Scientist: The target is an enoyl-CoA hydratase/carnithine racemase from Actinomycetes, possibly one domain of it: MSDITVSRDAAVLTIAINRPERLNSVTTDVLNDLADLILEAGADPDVRVITLTGTGRAFSSGADLKSGAGGKPGTDTIMAANRLIRAVRDARQPTVAVVNGPAVGVGCSLALAADLVLASSNAYFLLSFTSIGLMPDGGATALVPTAVGRARAMAMALVPERIPASEAVAWGLIYQAVDAEELDAAAKALTDRLATGAPLALAAAKKAVNAATLTSLEGALGRELEGQGHLLRTSDVAEAVVAFGEKRPPKFTGA

The starting design is a minibinder of 64 residues: MSKAEELYEKFVEFAKEFGDDGEFDNEDELDSAFMFFINDQMGDNAGDYSAEDWELAYEKYKNR

A model of the two together, with the target as the first chain:
Amino acid sequence: MSDITVSRDAAVLTIAINRPERLNSVTTDVLNDLADLILEAGADPDVRVITLTGTGRAFSSGADLKSGAGGKPGTDTIMAANRLIRAVRDARQPTVAVVNGPAVGVGCSLALAADLVLASSNAYFLLSFTSIGLMPDGGATALVPTAVGRARAMAMALVPERIPASEAVAWGLIYQAVDAEELDAAAKALTDRLATGAPLALAAAKKAVNAATLTSLEGALGRELEGQGHLLRTSDVAEAVVAFGEKRPPKFTGA
Amino acid sequence: MSKAEELYEKFVEFAKEFGDDGEFDNEDELDSAFMFFINDQMGDNAGDYSAEDWELAYEKYKNR
């Protein structure tokens, strides 16, 4: 079966990551296919709203560590993620992340790149990168502090602090959280409202808000790619890969 | 209660956050959830448990 499902309800395009047996982990191909679909939707005059979601119990668990060489993402995966984040930012349509469950690693970054994030009360947001010797990527080092300020961004980046959906709303990290059984109805109400809006006005508003708030995103994407490239070659990341296979916490040494 | 049993009980509770009362369809899904669990515990006295404790907790859940 396809790793991505695409469905249409009138002017609302829904793109769902469909790897529920892997908790919607993303490969380089999935990231590139998601970007291609968003770019294609951007050129389609009949699409008024783009929705991103996950199939099953997670939104996305982040990069697929089991399918990568040596059990870790390569720089190709990071470049594919950056391409996807740019596509979400630049889409003329409003983008809505319907966060049906955990949003972890670059999956968290992808959710937060959407214009509006609507989460299940069962969802949480986690930049798990440093737990495996890596740094945040997917633009998180710009997306998070822009929304919540430096102190909370450091908590998410370094501890790393897992943020339940209700706290994410209270922090201003996301727009809204609802009970899990109400998520589909709330998503439909929001996307129907956006779909009946004036598409040129919505596109202009999105562009202006992003120009005022995300000036740091391109720099962040560059620093993340360079920094992650270095970290991927460390002994700490190699230890994390071994430890994950052995079902234990890694023992980091700073090398 | 042994250290491995402590971790097992913690994982039982953690796994409920994934829906379906922590029932996983296959080993790959379980492995991913257990990786999330390890990450969740790294700030909560993870050093109190040996590598063997973690492996035994995983195996106990897998075989339940």

How does it sit on the target?

Colleague: Every structure and binding effect here is computed rather than measured. The binder's second helix supplies most of the interface, with M35 against target L65 and F244, and I38 against target K247, R248 and P249. The preceding loop meets target R57 and R162, while the third helix rests on the target's K247 to P249 stretch. This design is the reference until a variant improves on it.

Scientist: Is the variant with D to E at binder position 31 a weaker or stronger partner?

Colleague: Neither, by prediction. On the second helix, D31 forms a salt bridge with target K66. The longer glutamate keeps it and also reaches target K247, but exposed ion pairs often gain little over contact with water, which may apply here. D31 stays.

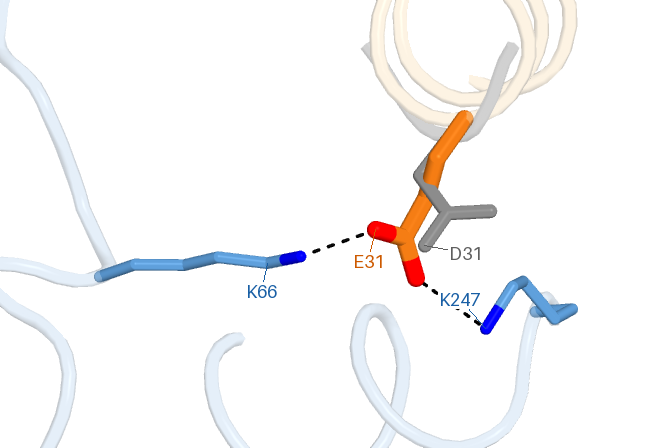
D to E at position 31 beside target K66 and K247, with the old side chain gray, the new one orange and target residues blue. Each close-up shows one of several predicted models, with close polar atoms joined by dashes; only those that persist from model to model count as bonds in the text.

Scientist: After F to E at position 36, does binding go down?

Colleague: No, predicted binding stays level. F36, on the second helix, lies against target L23, S61 and V104, whereas glutamate only grazes target V104, Y124 and L126. Binder F18 also loses its contact with target L23 and backbone hydrogen bond to target R57, and binder D40 its salt bridge to target R162. The contacts don't explain why this costs so little. The reference stands.

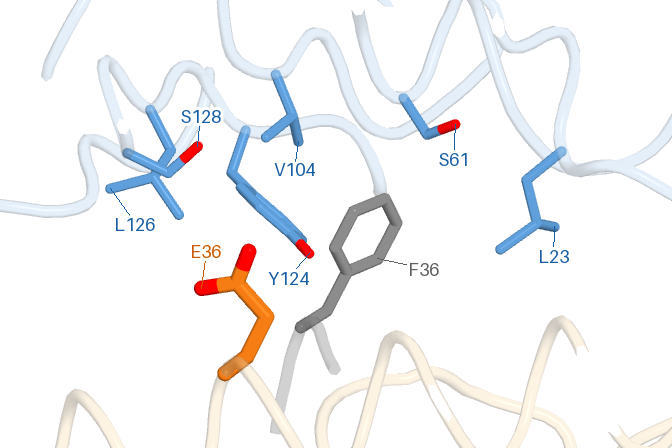
F to E at position 36, with target L23, S61, V104, Y124 and L126.

Scientist: Would F to I at position 34, with N to H at position 39, strengthen the grip?

Colleague: No, the predicted grip weakens. In the reference, these second-helix residues touch target K247 and S131 respectively. The variant cannot be placed reliably, so its contacts are unknown and neither edit can be blamed alone. Both are dropped.

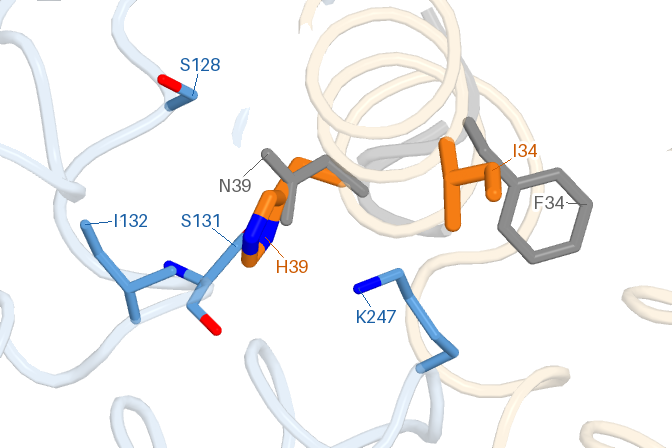
F to I at position 34 and N to H at position 39, with target S128, S131, I132 and K247.

Scientist: Does E to T at position 29 make a weaker or stronger partner?

Colleague: Apparently neither, as modelled. E29, early in the second helix, touches target E21 and L23 and pairs with target R57. Threonine gives up that salt bridge but still touches L23 and hydrogen-bonds to the backbone of E21, suggesting the charge is dispensable. E29 remains.

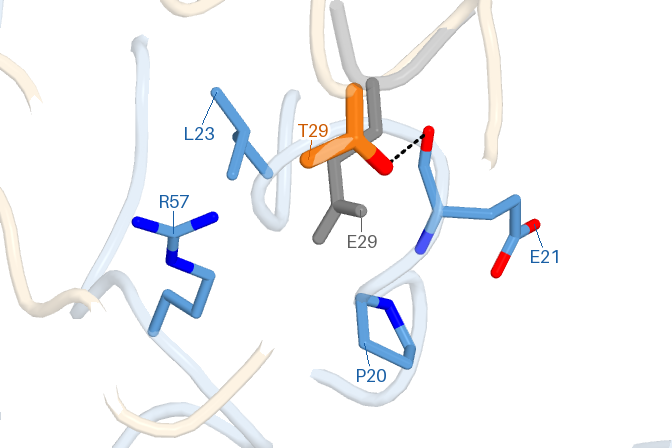
E to T at position 29, with target P20, E21, L23 and R57.

Scientist: Does binding fall after E to Y at position 23?

Colleague: No, it is computed to hold steady, and E23 stays. Both versions of this loop residue hydrogen-bond to target R57 through the backbone, which probably makes the side chain's identity less important.

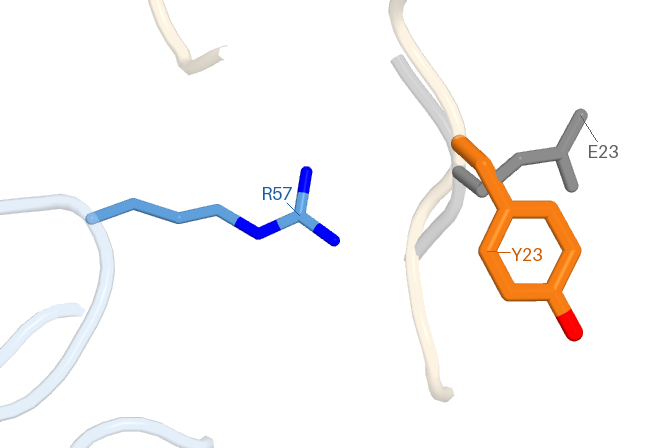
E to Y at position 23, with target R57.

Scientist: Would F to L at position 24, plus Y to A at position 58, tighten the hold?

Colleague: No, the hold is predicted to loosen, so neither is kept. F24 in the loop only brushes target R57, while Y58 on the third helix lies against target K247. Losing a ring beside that lysine's hydrocarbon chain could matter, but the edits come together and the variant's position is uncertain.

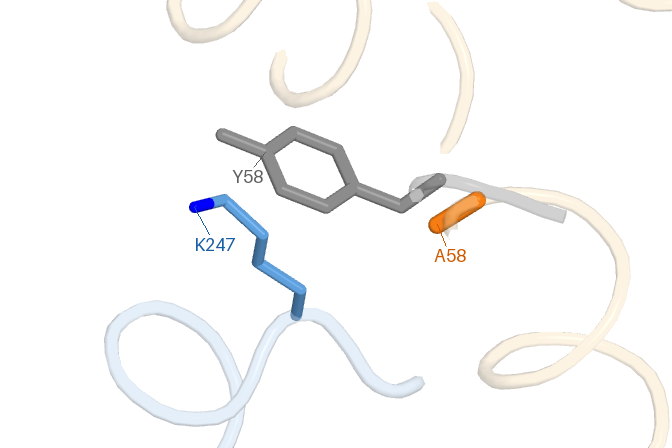
Y to A at position 58, with target K247.

Scientist: Is the binder weaker or stronger with A to Y at position 51?

Colleague: Neither, the prediction suggests. A51 on the third helix already touches target R248. Tyrosine extends to target K251 as well, but contact with a flexible lysine may be worth little. The reference keeps alanine.

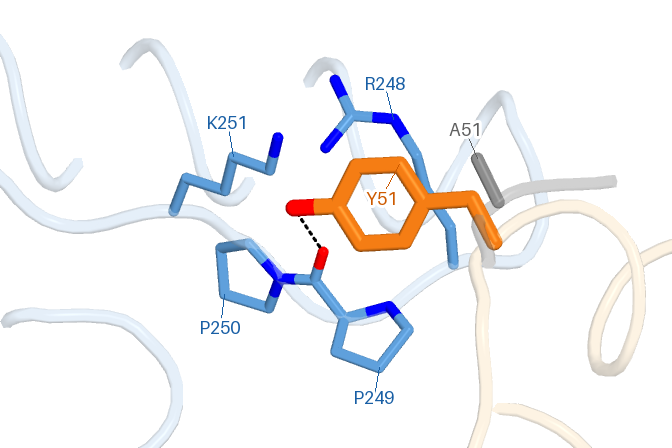
A to Y at position 51, with target R248, P249, P250 and K251.

Scientist: After E to M at position 23 and D to T at position 31, does binding drop?

Colleague: Yes, predicted binding drops, and both are discarded. No dependable pose emerges. Threonine lacks the charge that pairs D31 with target K66. Since position 23 tolerates tyrosine and position 31 tolerates another acid, that lost charge is a plausible cause, though it isn't isolated.

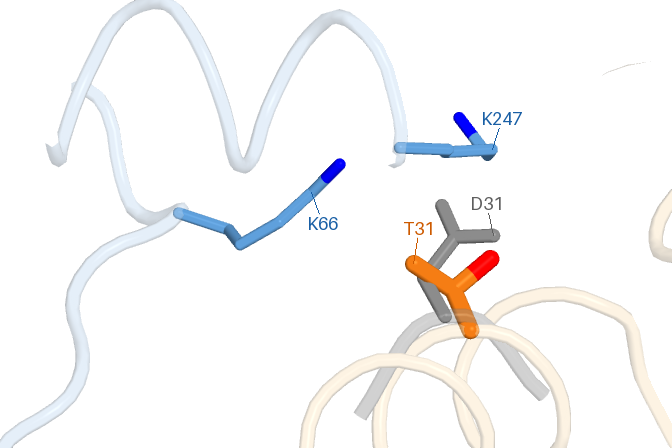
D to T at position 31, with target K66 and K247.

Scientist: Would F to L at position 36 strengthen the grip?

Colleague: Yes, it strengthens predicted binding and becomes the reference. Leucine keeps the contact with target V104 while giving up those with target L23 and S61. Perhaps the ring fits awkwardly: glutamate would trade that problem for a charge beside valine, whereas leucine is both smaller and nonpolar.

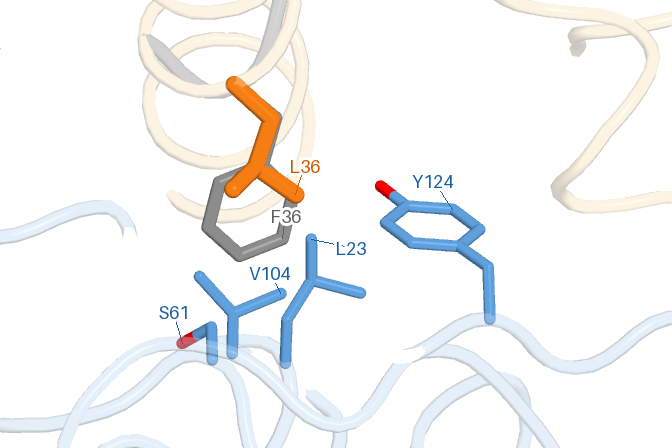
F to L at position 36, with target L23, S61, V104 and Y124.

Scientist: With E to R at position 17 and Y to N at position 58, does binding decline?

Colleague: Yes, it is expected to decline, so both are left behind. Arginine puts a like charge where loop residue E17 pairs with target R162, and asparagine removes the ring beside target K247. Either could hurt, and there is no trustworthy pose to inspect.

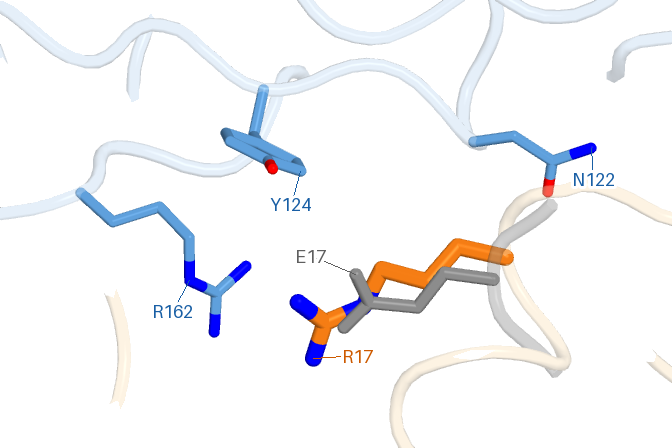
E to R at position 17, with target N122, Y124 and R162.

Scientist: Is the variant with F to V at position 34 a weaker or stronger partner?

Colleague: Far weaker, by prediction, so F34 stays. Its ring lies against target K247, and the variant has no clear placement. Valine is shorter and branches near the backbone, which suits helices poorly. Lost reach or helix stability could explain this, and would also fit the earlier variant containing isoleucine here.

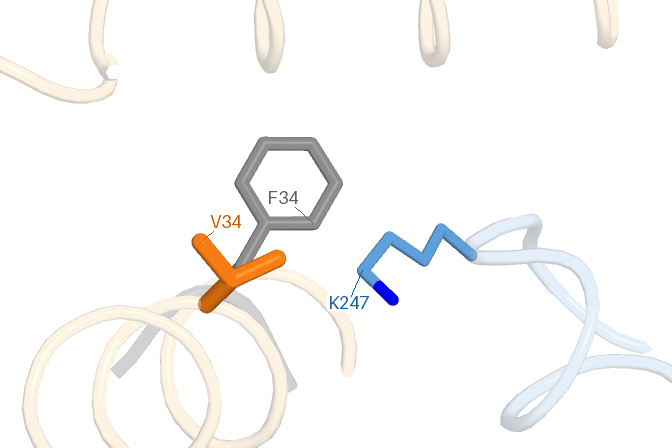
F to V at position 34, with target K247.

Scientist: Does binding go down after L to K at position 36?

Colleague: Yes, computed binding falls steeply, and L36 is retained. Lysine's contacts are uncertain, but it replaces a nonpolar partner for target V104. As glutamate matches phenylalanine here, charge alone seems insufficient to explain it. Positive charge may be especially unwelcome on a target surface rich in arginine and lysine.

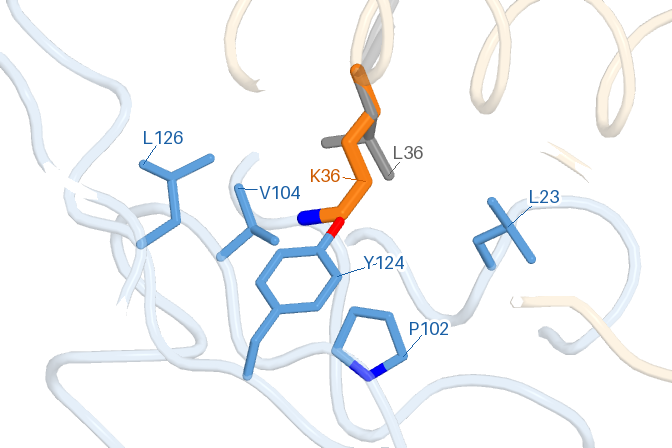
L to K at position 36, laid onto the reference's pose, with target L23, P102, V104, Y124 and L126.

Scientist: Would N to I at position 39 improve the hold?

Colleague: Yes, the predicted gain is large, and this becomes the reference, with L36 retained. N39 touches target S131 and F244 beforehand; isoleucine keeps both and adds target S128. A hydrocarbon side chain probably suits the ring of F244 better, and avoids the cost of stripping water from an amide.

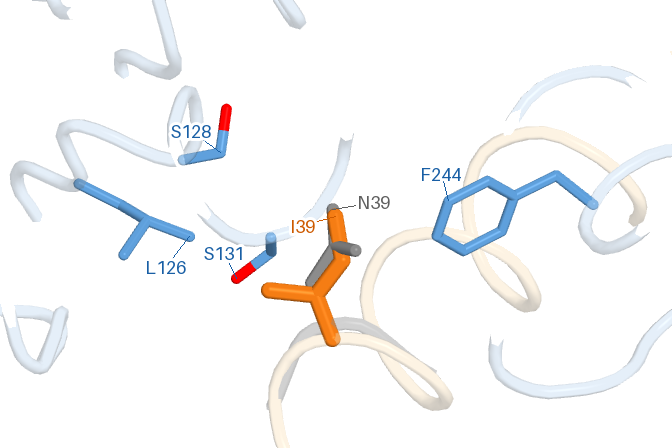
N to I at position 39, with target L126, S128, S131 and F244.

Scientist: Does K to R at position 62 give a weaker or stronger partner?

Colleague: Apparently neither, in the prediction. This third-helix position makes no consistent target contact with either residue, and its charge is unchanged. K62 remains.

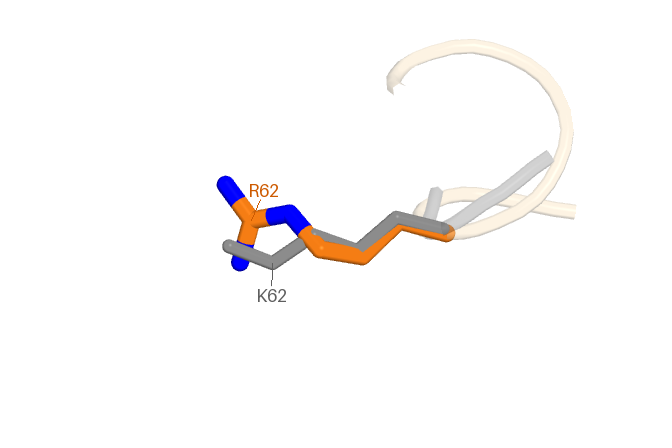
K to R at position 62, with no target residue near enough to draw.

Scientist: After D to W at position 28 and W to I at position 54, is binding lower?

Colleague: Yes, far lower as modelled, and neither is kept. D28 on the second helix forms salt bridges with target R22 and K66, while W54 on the third rests on target R248 and P249. Losing either the charge or that broad ring could be costly. Their shares are unknown, as is how the variant would sit.

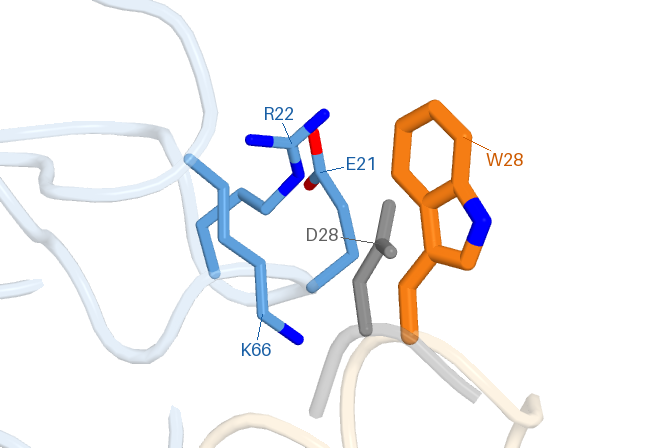
D to W at position 28, with target E21, R22 and K66.

Scientist: Would F to Y at position 24, with S to I at position 32, strengthen the grip?

Colleague: Yes, the predicted grip strengthens, and both join the reference. Y24 settles against target R57, which phenylalanine only skims. On the second helix, I32 keeps serine's contact with target L23 and adds target R22. Elsewhere, binder F14 gains target R162 and binder F18 gains target N122 and Y124, although target R57 loses backbone hydrogen bonds from binder F18 and G19 and contact with binder E29. Better packing may outweigh those losses, but neither edit earns separate credit.

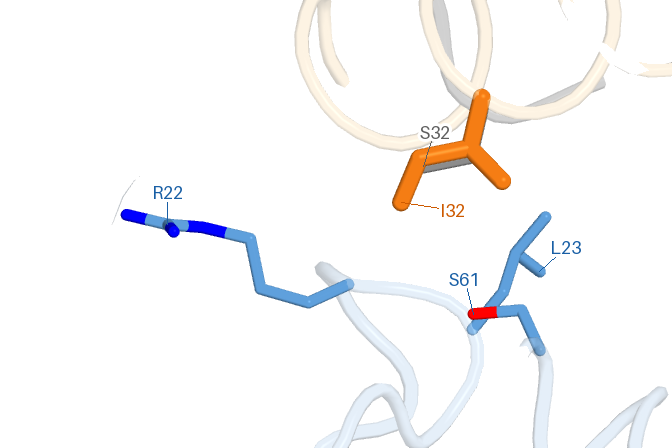
S to I at position 32, with target R22, L23 and S61.

Scientist: Is the variant with F to E at position 14 and G to L at position 19 weaker or stronger?

Colleague: Far weaker, it appears from the prediction, so the reference stands. On the first helix, E14 replaces ring packing against target R162 with a salt bridge. In the loop, G19 grazes target N122, whereas L19 grazes target R57. Binder F18 gains target P102 but loses target N122, R162 and P164. Removing the ring or glycine's flexibility may shift the loop, at a cost the salt bridge cannot repay.

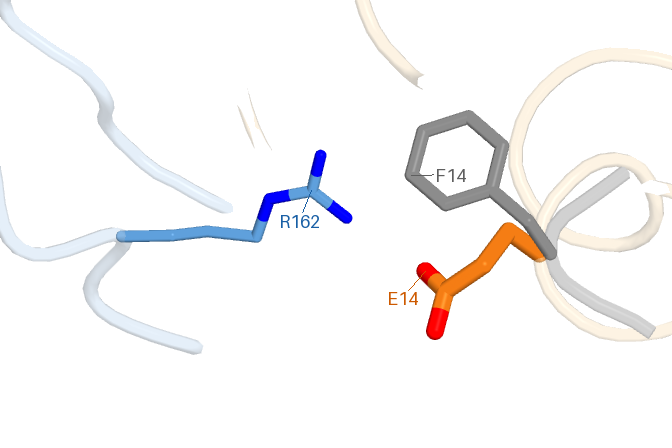
F to E at position 14, with target R162.

Scientist: Which design ranks best overall?

Colleague: The one carrying Y24, I32, L36 and I39. It is predicted to bind far better than the start, with a confidently modelled interface: MSKAEELYEKFVEFAKEFGDDGEYDNEDELDIAFMLFIIDQMGDNAGDYSAEDWELAYEKYKNR

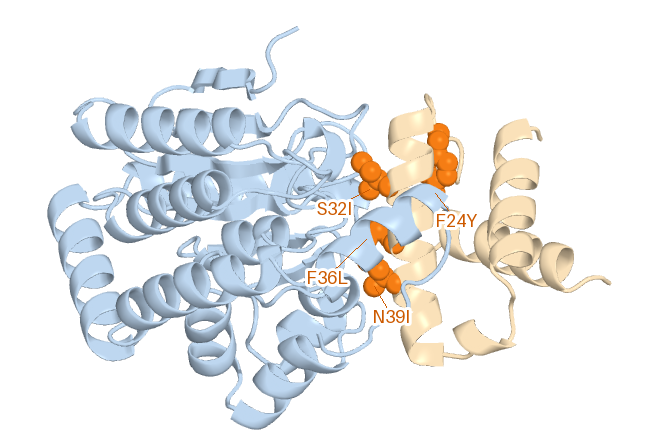
The final complex, with the target pale blue, the binder pale orange and side chains that differ from the start as orange spheres.

Scientist: What does this target want from a binder?

Colleague: The predictions favor a nonpolar face on the binder's second helix. The clearest evidence is for I39 beside target S131 and F244, and L36 beside target V104. Binder I32 and Y24 help as a pair, and aromatic F34 is preferred against target K247. Binder M35, I38 and M42 complete that face, though they are never varied.

Around it, the predictions favor keeping binder acids E17, D28 and D31 opposite target R162, R22 and K66, along with the binder's F14, W54 and Y58 rings and loop glycine G19, although that evidence comes from paired edits. They argue against lysine at 36 and valine at 34, and show no clear reward for reaching extra target lysines from positions 31 or 51.